# Reading the interface between a minibinder and an ERCC4 domain-containing protein

The target is an ERCC4 domain-containing protein from Atopobiaceae, and the sequence here may cover just one domain. Its site is largely hydrophobic, built around the strand from W132 to P136, with W105 on another strand, T139 on a helix and a loop carrying L118 and W124.

Target sequence: MPKTKPKALGTAWETDVVRYTRSQLGDERIERRALHGSKDMGDIHGLFAHGYEGIIECKRVRDMGAKALAEYQRQTLDERENADADFALLVVKNFNHSVGEAFCWVTMRDLARIALPLMVCDGWLDASDETWVCMPYSTACALMRGDR

Starting minibinder, 94 residues: MRELLEEFADGPDRAVLAEVDDTTAIVQVGRHMYLVNVDDPDRPIRLPVMSADEPVGPDSNRPVPLSDLPPEERRALLRLADLARRIRERLRRR

Predicted complex (target, then binder):
């Protein structure tokens, strides 16, 4: 029987992601979003990469099938729009693994934005909001950190 | 790393490349995206790329042996691995 309520576990995951992201980017502006408001705008804000502003949606679920993932992806894009953000990350807990090993989902369009100064050739072949790529969250952080 | 990726990009394989850090790059080739570590270049990690209809399993973001890759992708990543080993060997001689 879990000793922590489900809502508190989700909040703990968000806090873990904030702490990790701050440590990786060296940026204290990154914080959990206030719980108020009529629209979902993502769990974490104050995220900046290469002149772009982003949000993070955090999910802590064990039974994520394809339908659930697709729903979380749609939710994440809705939140990006509501927050008027330039990019969005969906960071899903990888149980029994570090925060850096979390599953980070990002659209190919948004990947192009966070990878822009690090690319060796022009653009991504399929820079769209309808195609998602998953990478370890440590990798996404390295892209956002970049050379500058 | 940048020099490695630039030399690879001048070669025959059609790829999109991003430097992640001093040891790691993202390589998009053929139908897939890979995370490649120059310190372990024979064990690329296939990054899932999905539309709404493609499932993601618990094996996401894990190494894939080069022998299991489609021929075009295998050829490209073998060439990248060879370049990485040559550059690493050159640096050790200093």
């Amino acid at each position: 029987m879990p000793k922590t309520k489900p809502k508190a576990l989700g909040t703990a995951w968000e806090t873990d992601v904030v702490r990790y992201t701050r440590s990786q980017l060296g940026d204290e502006r990154i914080e959990r979003r206030a719980l108020h408001g009529s629209k979902d705008m993502g769990d974490i804000h104050g995220l900046f990469a290469h002149g772009y502003e982003g949000i993070i949606e955090c999910k802590r679920v064990r039974d994520m099938g394809a339908k659930a993932l697709a729903e979380y992806q749609r939710q994440t894009l809705d939140e990006r729009e509501n927050a008027d953000a330039d990019f969005a990350l969906l960071v899903v807990k990888n149980f029994n693994h570090s925060v850096g090993e979390a599953f980070c989902w990002v659209t190919m369009r948004d990947l192009a934005r966070i990878a822009l100064p690090l690319m060796v050739c022009d653009g991504w072949l399929d820079a769209s909001d309808e195609t998602w790529v998953c990478m370890p969250y440590s990798t996404a952080c390295a892209l956002m950190r970049g050379d500058r | 790393m940048r020099e490695l990726l630039e030399e690879f990009a001048d070669g025959p394989d059609r790829a999109v490349l991003a430097e992640v850090d001093d040891t790691t790059a993202i390589v998009q080739v053929g139908r897939h995206m890979y995370l490649v570590n120059v310190d372990d270049p024979d064990r690329p990690i296939r990054l899932p790329v999905m539309s709404a209809d493609e499932p993601v399993g618990p094996d996401s973001n894990r190494p894939v042996p080069l022998s299991d890759l489609p021929p075009e992708e295998r050829r490209a990543l073998l060439r990248l691995a060879d370049l990485a080993r040559r550059i690493r060997e050159r640096l050790r001689r200093r």

All structures and binding changes below are computed predictions, with no measurement to confirm them. Each variant is made from and compared with the working design, meaning the best one so far. Replacements are always in the binder.

## The binder's strands and the loop along the target strand

The predicted effect of S51G on binding is neutral. The binder's loop residue S51 only grazes target E130, and glycine has no lasting contact, so the serine seems to contribute little. The starting sequence remains the working design.

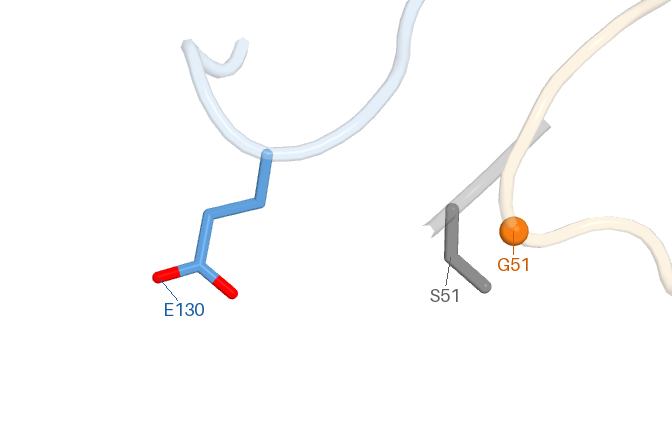
S51G near target E130, with the old side chain gray, the new residue orange and the target blue. Here and below, any dashes link polar atoms that lie close in one sampled model; the discussion ignores those that don't recur across predictions.

For the V20E+Q28V variant, the predicted strength of binding shrinks sharply. V20, on the binder's first strand, rests against target T139, while Q28, on the second, lies against target W124 and L125. The variant has no reliable bound structure. Burying a charge at position 20 could be costly, as could shortening residue 28, but the two cannot be separated here.

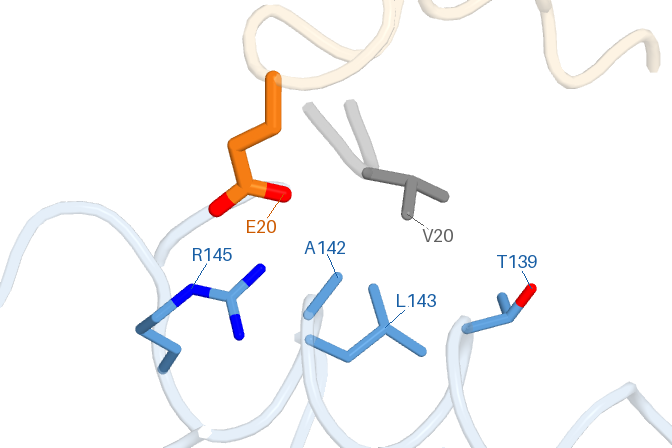
V20E, overlaid on the earlier design's pose, with target T139, A142, L143 and R145.

L5M yields a binder that is expected to grip the target about as firmly as the working design does. L5, in the binder's first helix, has no steady partner, and methionine only brushes target M119 and V120. Small contact changes elsewhere bring no net benefit, and L5M is not kept.

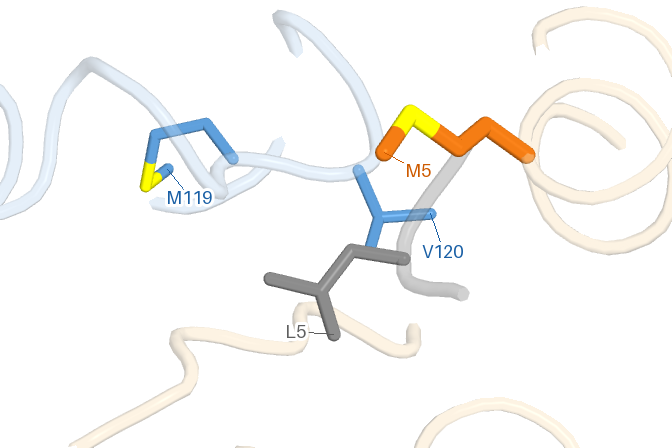
L5M with target M119 and V120, the old binder overlaid on the new pose.

P48V produces looser predicted binding than the working design. Both residues at this loop position make a backbone hydrogen bond with target C134, but proline also nestles against C134, whereas valine leans on target W105. Binder M33 loses target V133, although L35 and N61 gain contacts. Proline's ring may help hold the loop in shape for pairing with the target strand, and it stays.

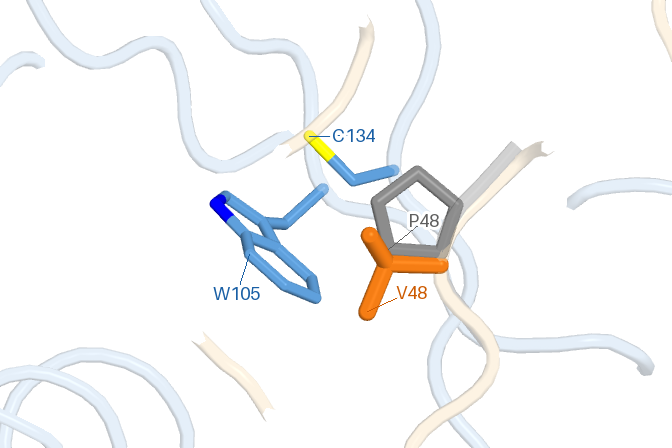
P48V beside target W105 and C134.

Here's what L5F+L35F does to this binder: it greatly lowers predicted affinity. L35, on the binder's third strand, sits against target P136, while L5 has no stable contact. The variant cannot be placed on the target with confidence. An aromatic ring may be too bulky beside P136, though L5F could also be responsible.

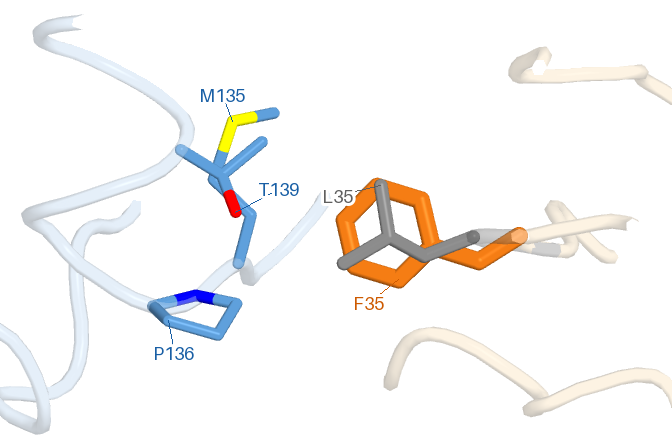
L35F with target M135, P136 and T139.

The binder is altered by L5I+L47A, and its modelled grip is loosened severely. In the working design, loop residue L47 covers target V133 and M135; the variant has no convincing docked arrangement. Alanine would leave much of that hydrophobic patch uncovered, a plausible cause, although the helix replacement comes with it.

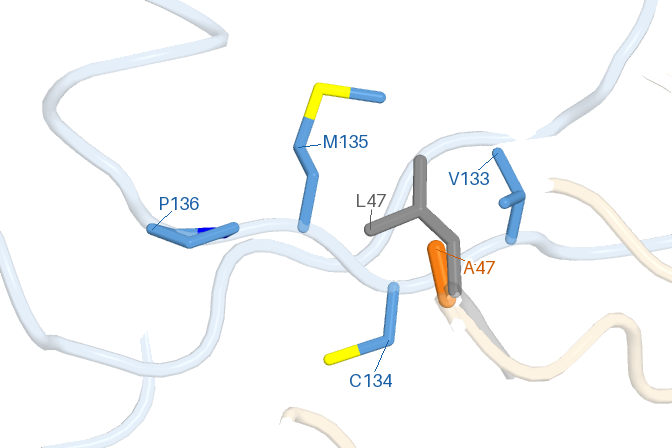
L47A beside target V133, C134, M135 and P136.

The computed effect of L47R on binding is strongly negative. Leucine's fit against target V133 and M135 gives way to a complex that cannot be modelled reliably. This time position 47 is isolated, and the likely explanation is that a long, charged side chain suits this nonpolar surface poorly.

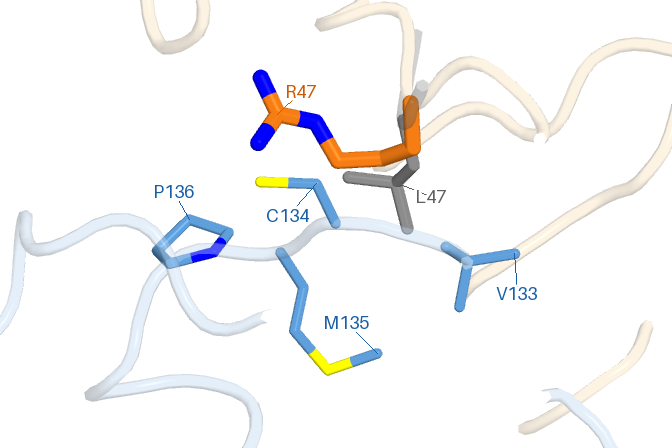
L47R with the target stretch from V133 to P136.

For the R2E+M50Q variant, the predicted strength of binding persists. The binder's first helix loses a faint touch on target P117. In the loop, Q50 gives up methionine's contact with target L69 but retains W105 and the backbone hydrogen bond to W132. New contacts with target L118 and M119 may compensate. Neither replacement is carried forward.

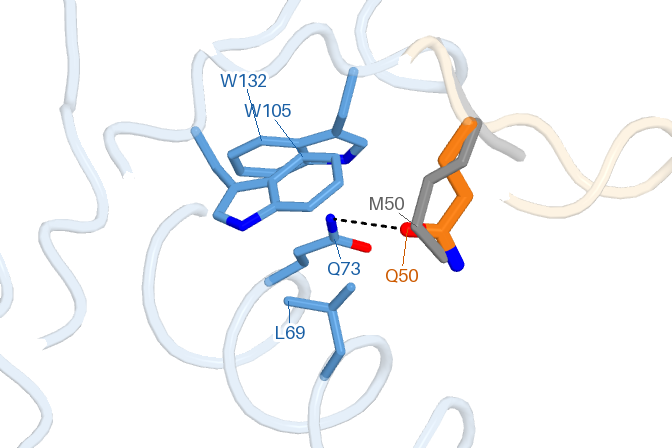
M50Q among target L69, Q73, W105 and W132.

V20M+Q28H yields a binder predicted to grip the target less firmly. M20 reaches beyond target T139 to A142 and L143, while H28 loses glutamine's hold on target W124 and L125. That loss may outweigh the extra helix contact, or methionine may itself fit awkwardly. A side chain that touches more of the target does not guarantee a better design.

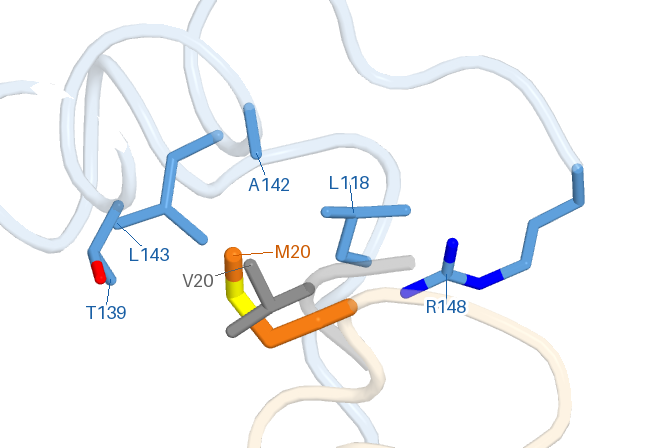
V20M with target L118, T139, A142, L143 and R148.

E19Q+M50E produces looser binding in the prediction. On the binder's first strand, residue 19 keeps its backbone hydrogen bond with target L118. E50 keeps the backbone bond to target W132, but trades methionine's contacts with L69 and W105 for packing against W132 and a hydrogen bond to Q73. That bond may not repay the cost of stripping water from a carboxylate, though E19Q could contribute too.

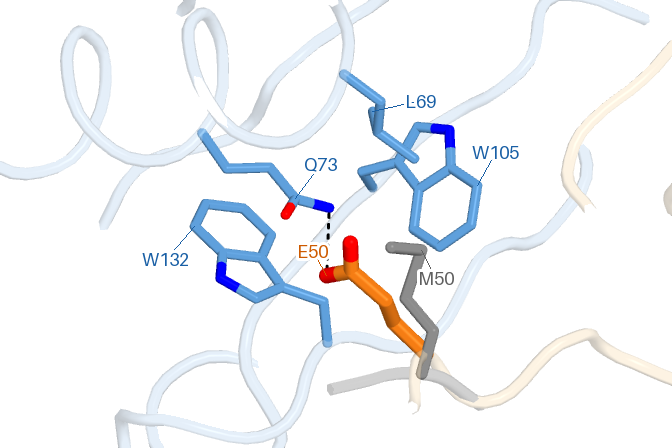
M50E among target L69, Q73, W105 and W132.

Here's what L47R+V56A does: it lowers expected affinity drastically. Before the change, L47 lies on target V133 and M135, and the binder's loop residue V56 meets target W105. Afterwards there is no trustworthy pose. Since L47R alone does comparable damage, this says little about V56A.

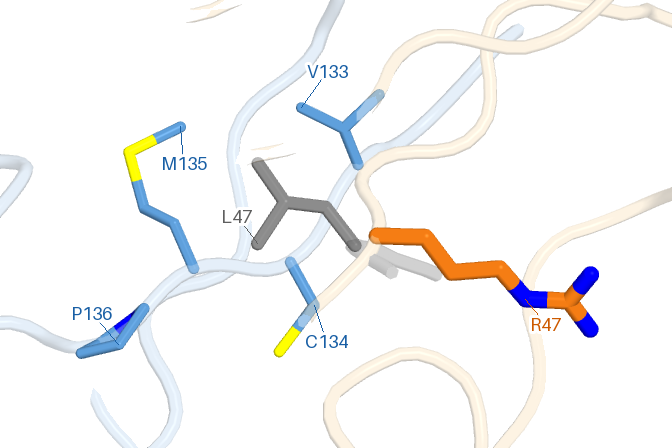
L47R, from the paired variant, with target V133, C134, M135 and P136.

## Around the target's W124 and P136

With V16A, the binder's predicted grip is kept about as it was. Alanine on the first strand still reaches target W124, as valine does, and binder L5 and I26 pick up contacts. Valine's extra bulk appears dispensable, but removing it brings no clear advantage. The working design is still the starting sequence.

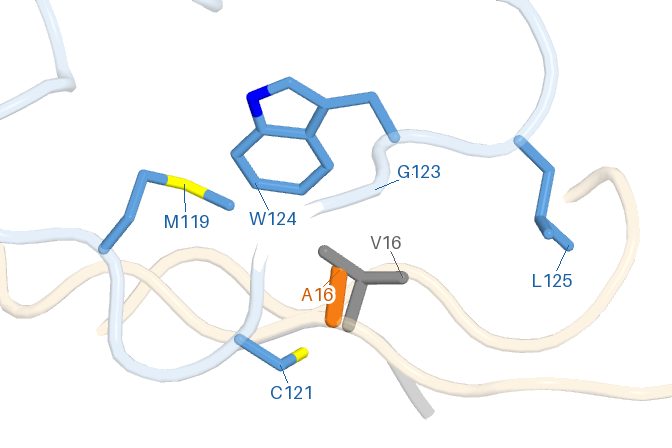
V16A beside target M119, C121, W124 and L125.

The predicted effect of N61L on binding is positive. Asparagine in this binder loop lies against target M135 and P136. Leucine keeps those partners and adds F103 and C134. A nonpolar side chain of similar size probably suits this greasy surface because it has no amide needing hydrogen bonds. N61L joins the working design.

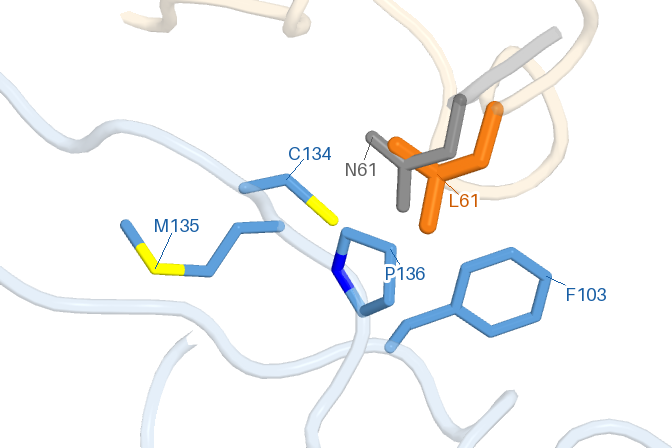
N61L with target F103, C134, M135 and P136.

## The binder's first strand, first helix and loops

For the E19L+S51G variant, the computed strength of binding grows. In the current working design, E19 only skims target L143, whereas L19 makes a backbone hydrogen bond to target R148. G51 drops serine's slight contacts with target E130 and T131, and binder M50 gains packing against target W132.

S51G was neutral earlier, which points toward E19L, but neither is tested alone in this background. Because the new bond uses the backbone, a small adjustment of fit may matter more than leucine's own chemistry. Both replacements are carried forward.

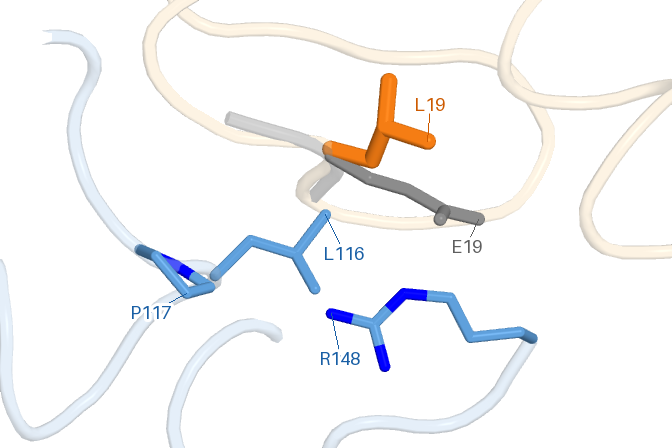
E19L near target L116, P117 and R148.

P12G+L19K yields a binder expected to hold the target less firmly than the new working design. Loop residue P12 has a backbone hydrogen bond with target D122, which glycine loses. K19 exchanges the bond to target R148 for a salt bridge with D147, and binder V16 and I26 gain contact with target W124. Glycine may make the loop too flexible, and a salt bridge often adds little if exposed to water. Either replacement could be at fault, and neither is kept.

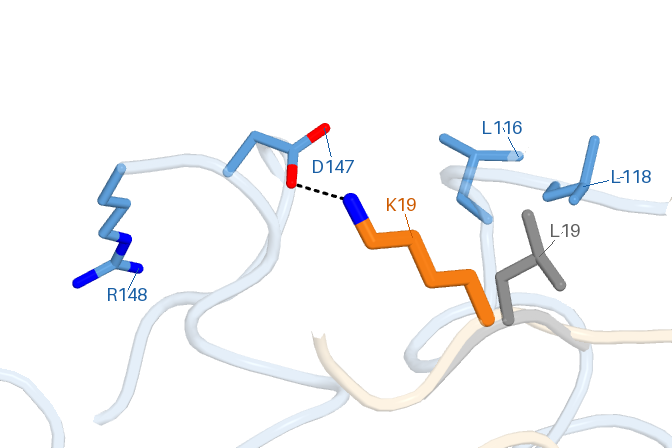
L19K with target L116, L118, D147 and R148.

E6I+L47I produces far looser modelled binding. The binder shifts on the target, and helix residue 6 grazes target W124 instead of M119. I47 only brushes target M135 and T139, where leucine sits against V133 and M135. Isoleucine is similarly hydrophobic but branches closer to the backbone, so shape may matter at position 47, with the caveat that E6I is also present.

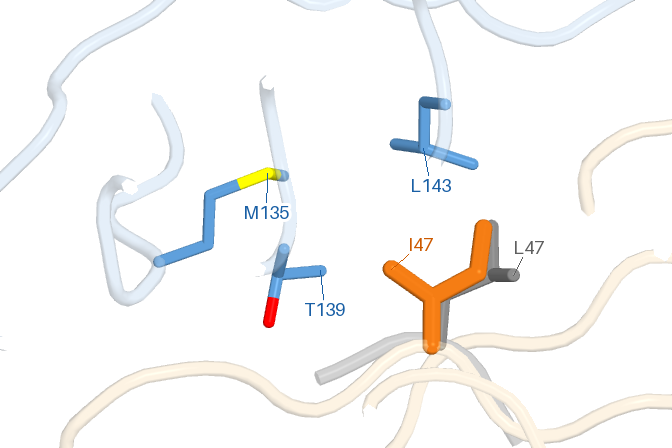
L47I with target M135, T139 and L143, the old binder overlaid on the new pose.

Here's what F8Y+V20P does to this binder: it leaves predicted affinity essentially unchanged. In the first helix, Y8 loses phenylalanine's contact with target M119. P20 rests on target T139 and L143 just as valine does, suggesting that a compact nonpolar residue serves here, even though proline usually disturbs strands. Binder S60 gains target F103, while M50 loses its packing against W132. The working design stays as it is.

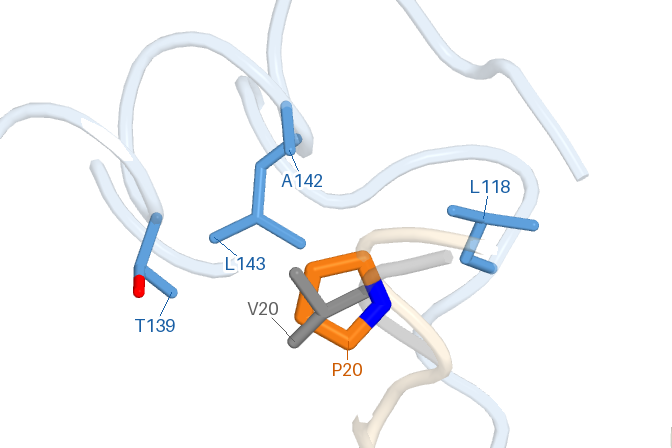
V20P with target L118, T139, A142 and L143.

## The interface as a whole

The best design overall is E19L+S51G+N61L, which is predicted to bind far better than the starting minibinder.

Final sequence: MRELLEEFADGPDRAVLALVDDTTAIVQVGRHMYLVNVDDPDRPIRLPVMGADEPVGPDSLRPVPLSDLPPEERRALLRLADLARRIRERLRRR

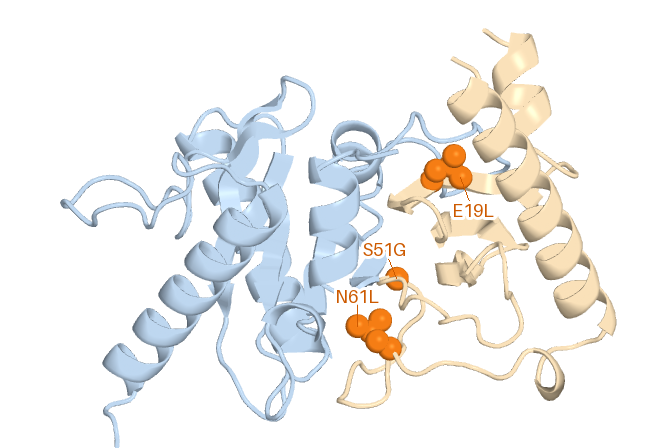
The final complex, with the target pale blue, the binder pale orange and the replacements E19L, S51G and N61L as orange spheres.

The predictions favor a binder that pairs with the target's strand and covers its hydrophobic side chains. Binder P48 and M50 supply backbone hydrogen bonds to target C134 and W132, while L47 covers V133 and M135, and L61 spans F103 and C134 to P136. Single replacements give the clearest support to leucine at 47, proline at 48 and leucine at 61. Binder M33, L35 and V56 extend this nonpolar surface.

Evidence from paired replacements is less direct. It favors a compact nonpolar residue at binder position 20, glutamine at 28, an uncharged residue at 50, proline at 12, and leucine at 19 together with glycine at 51. Position 16 tolerates alanine, and position 5 tolerates methionine.

The predictions argue most clearly against arginine at 47 and valine at 48. Shrinking or reshaping residue 47, enlarging residue 35 and putting glutamate at 20 or 50 also look risky, although each appears only alongside another replacement.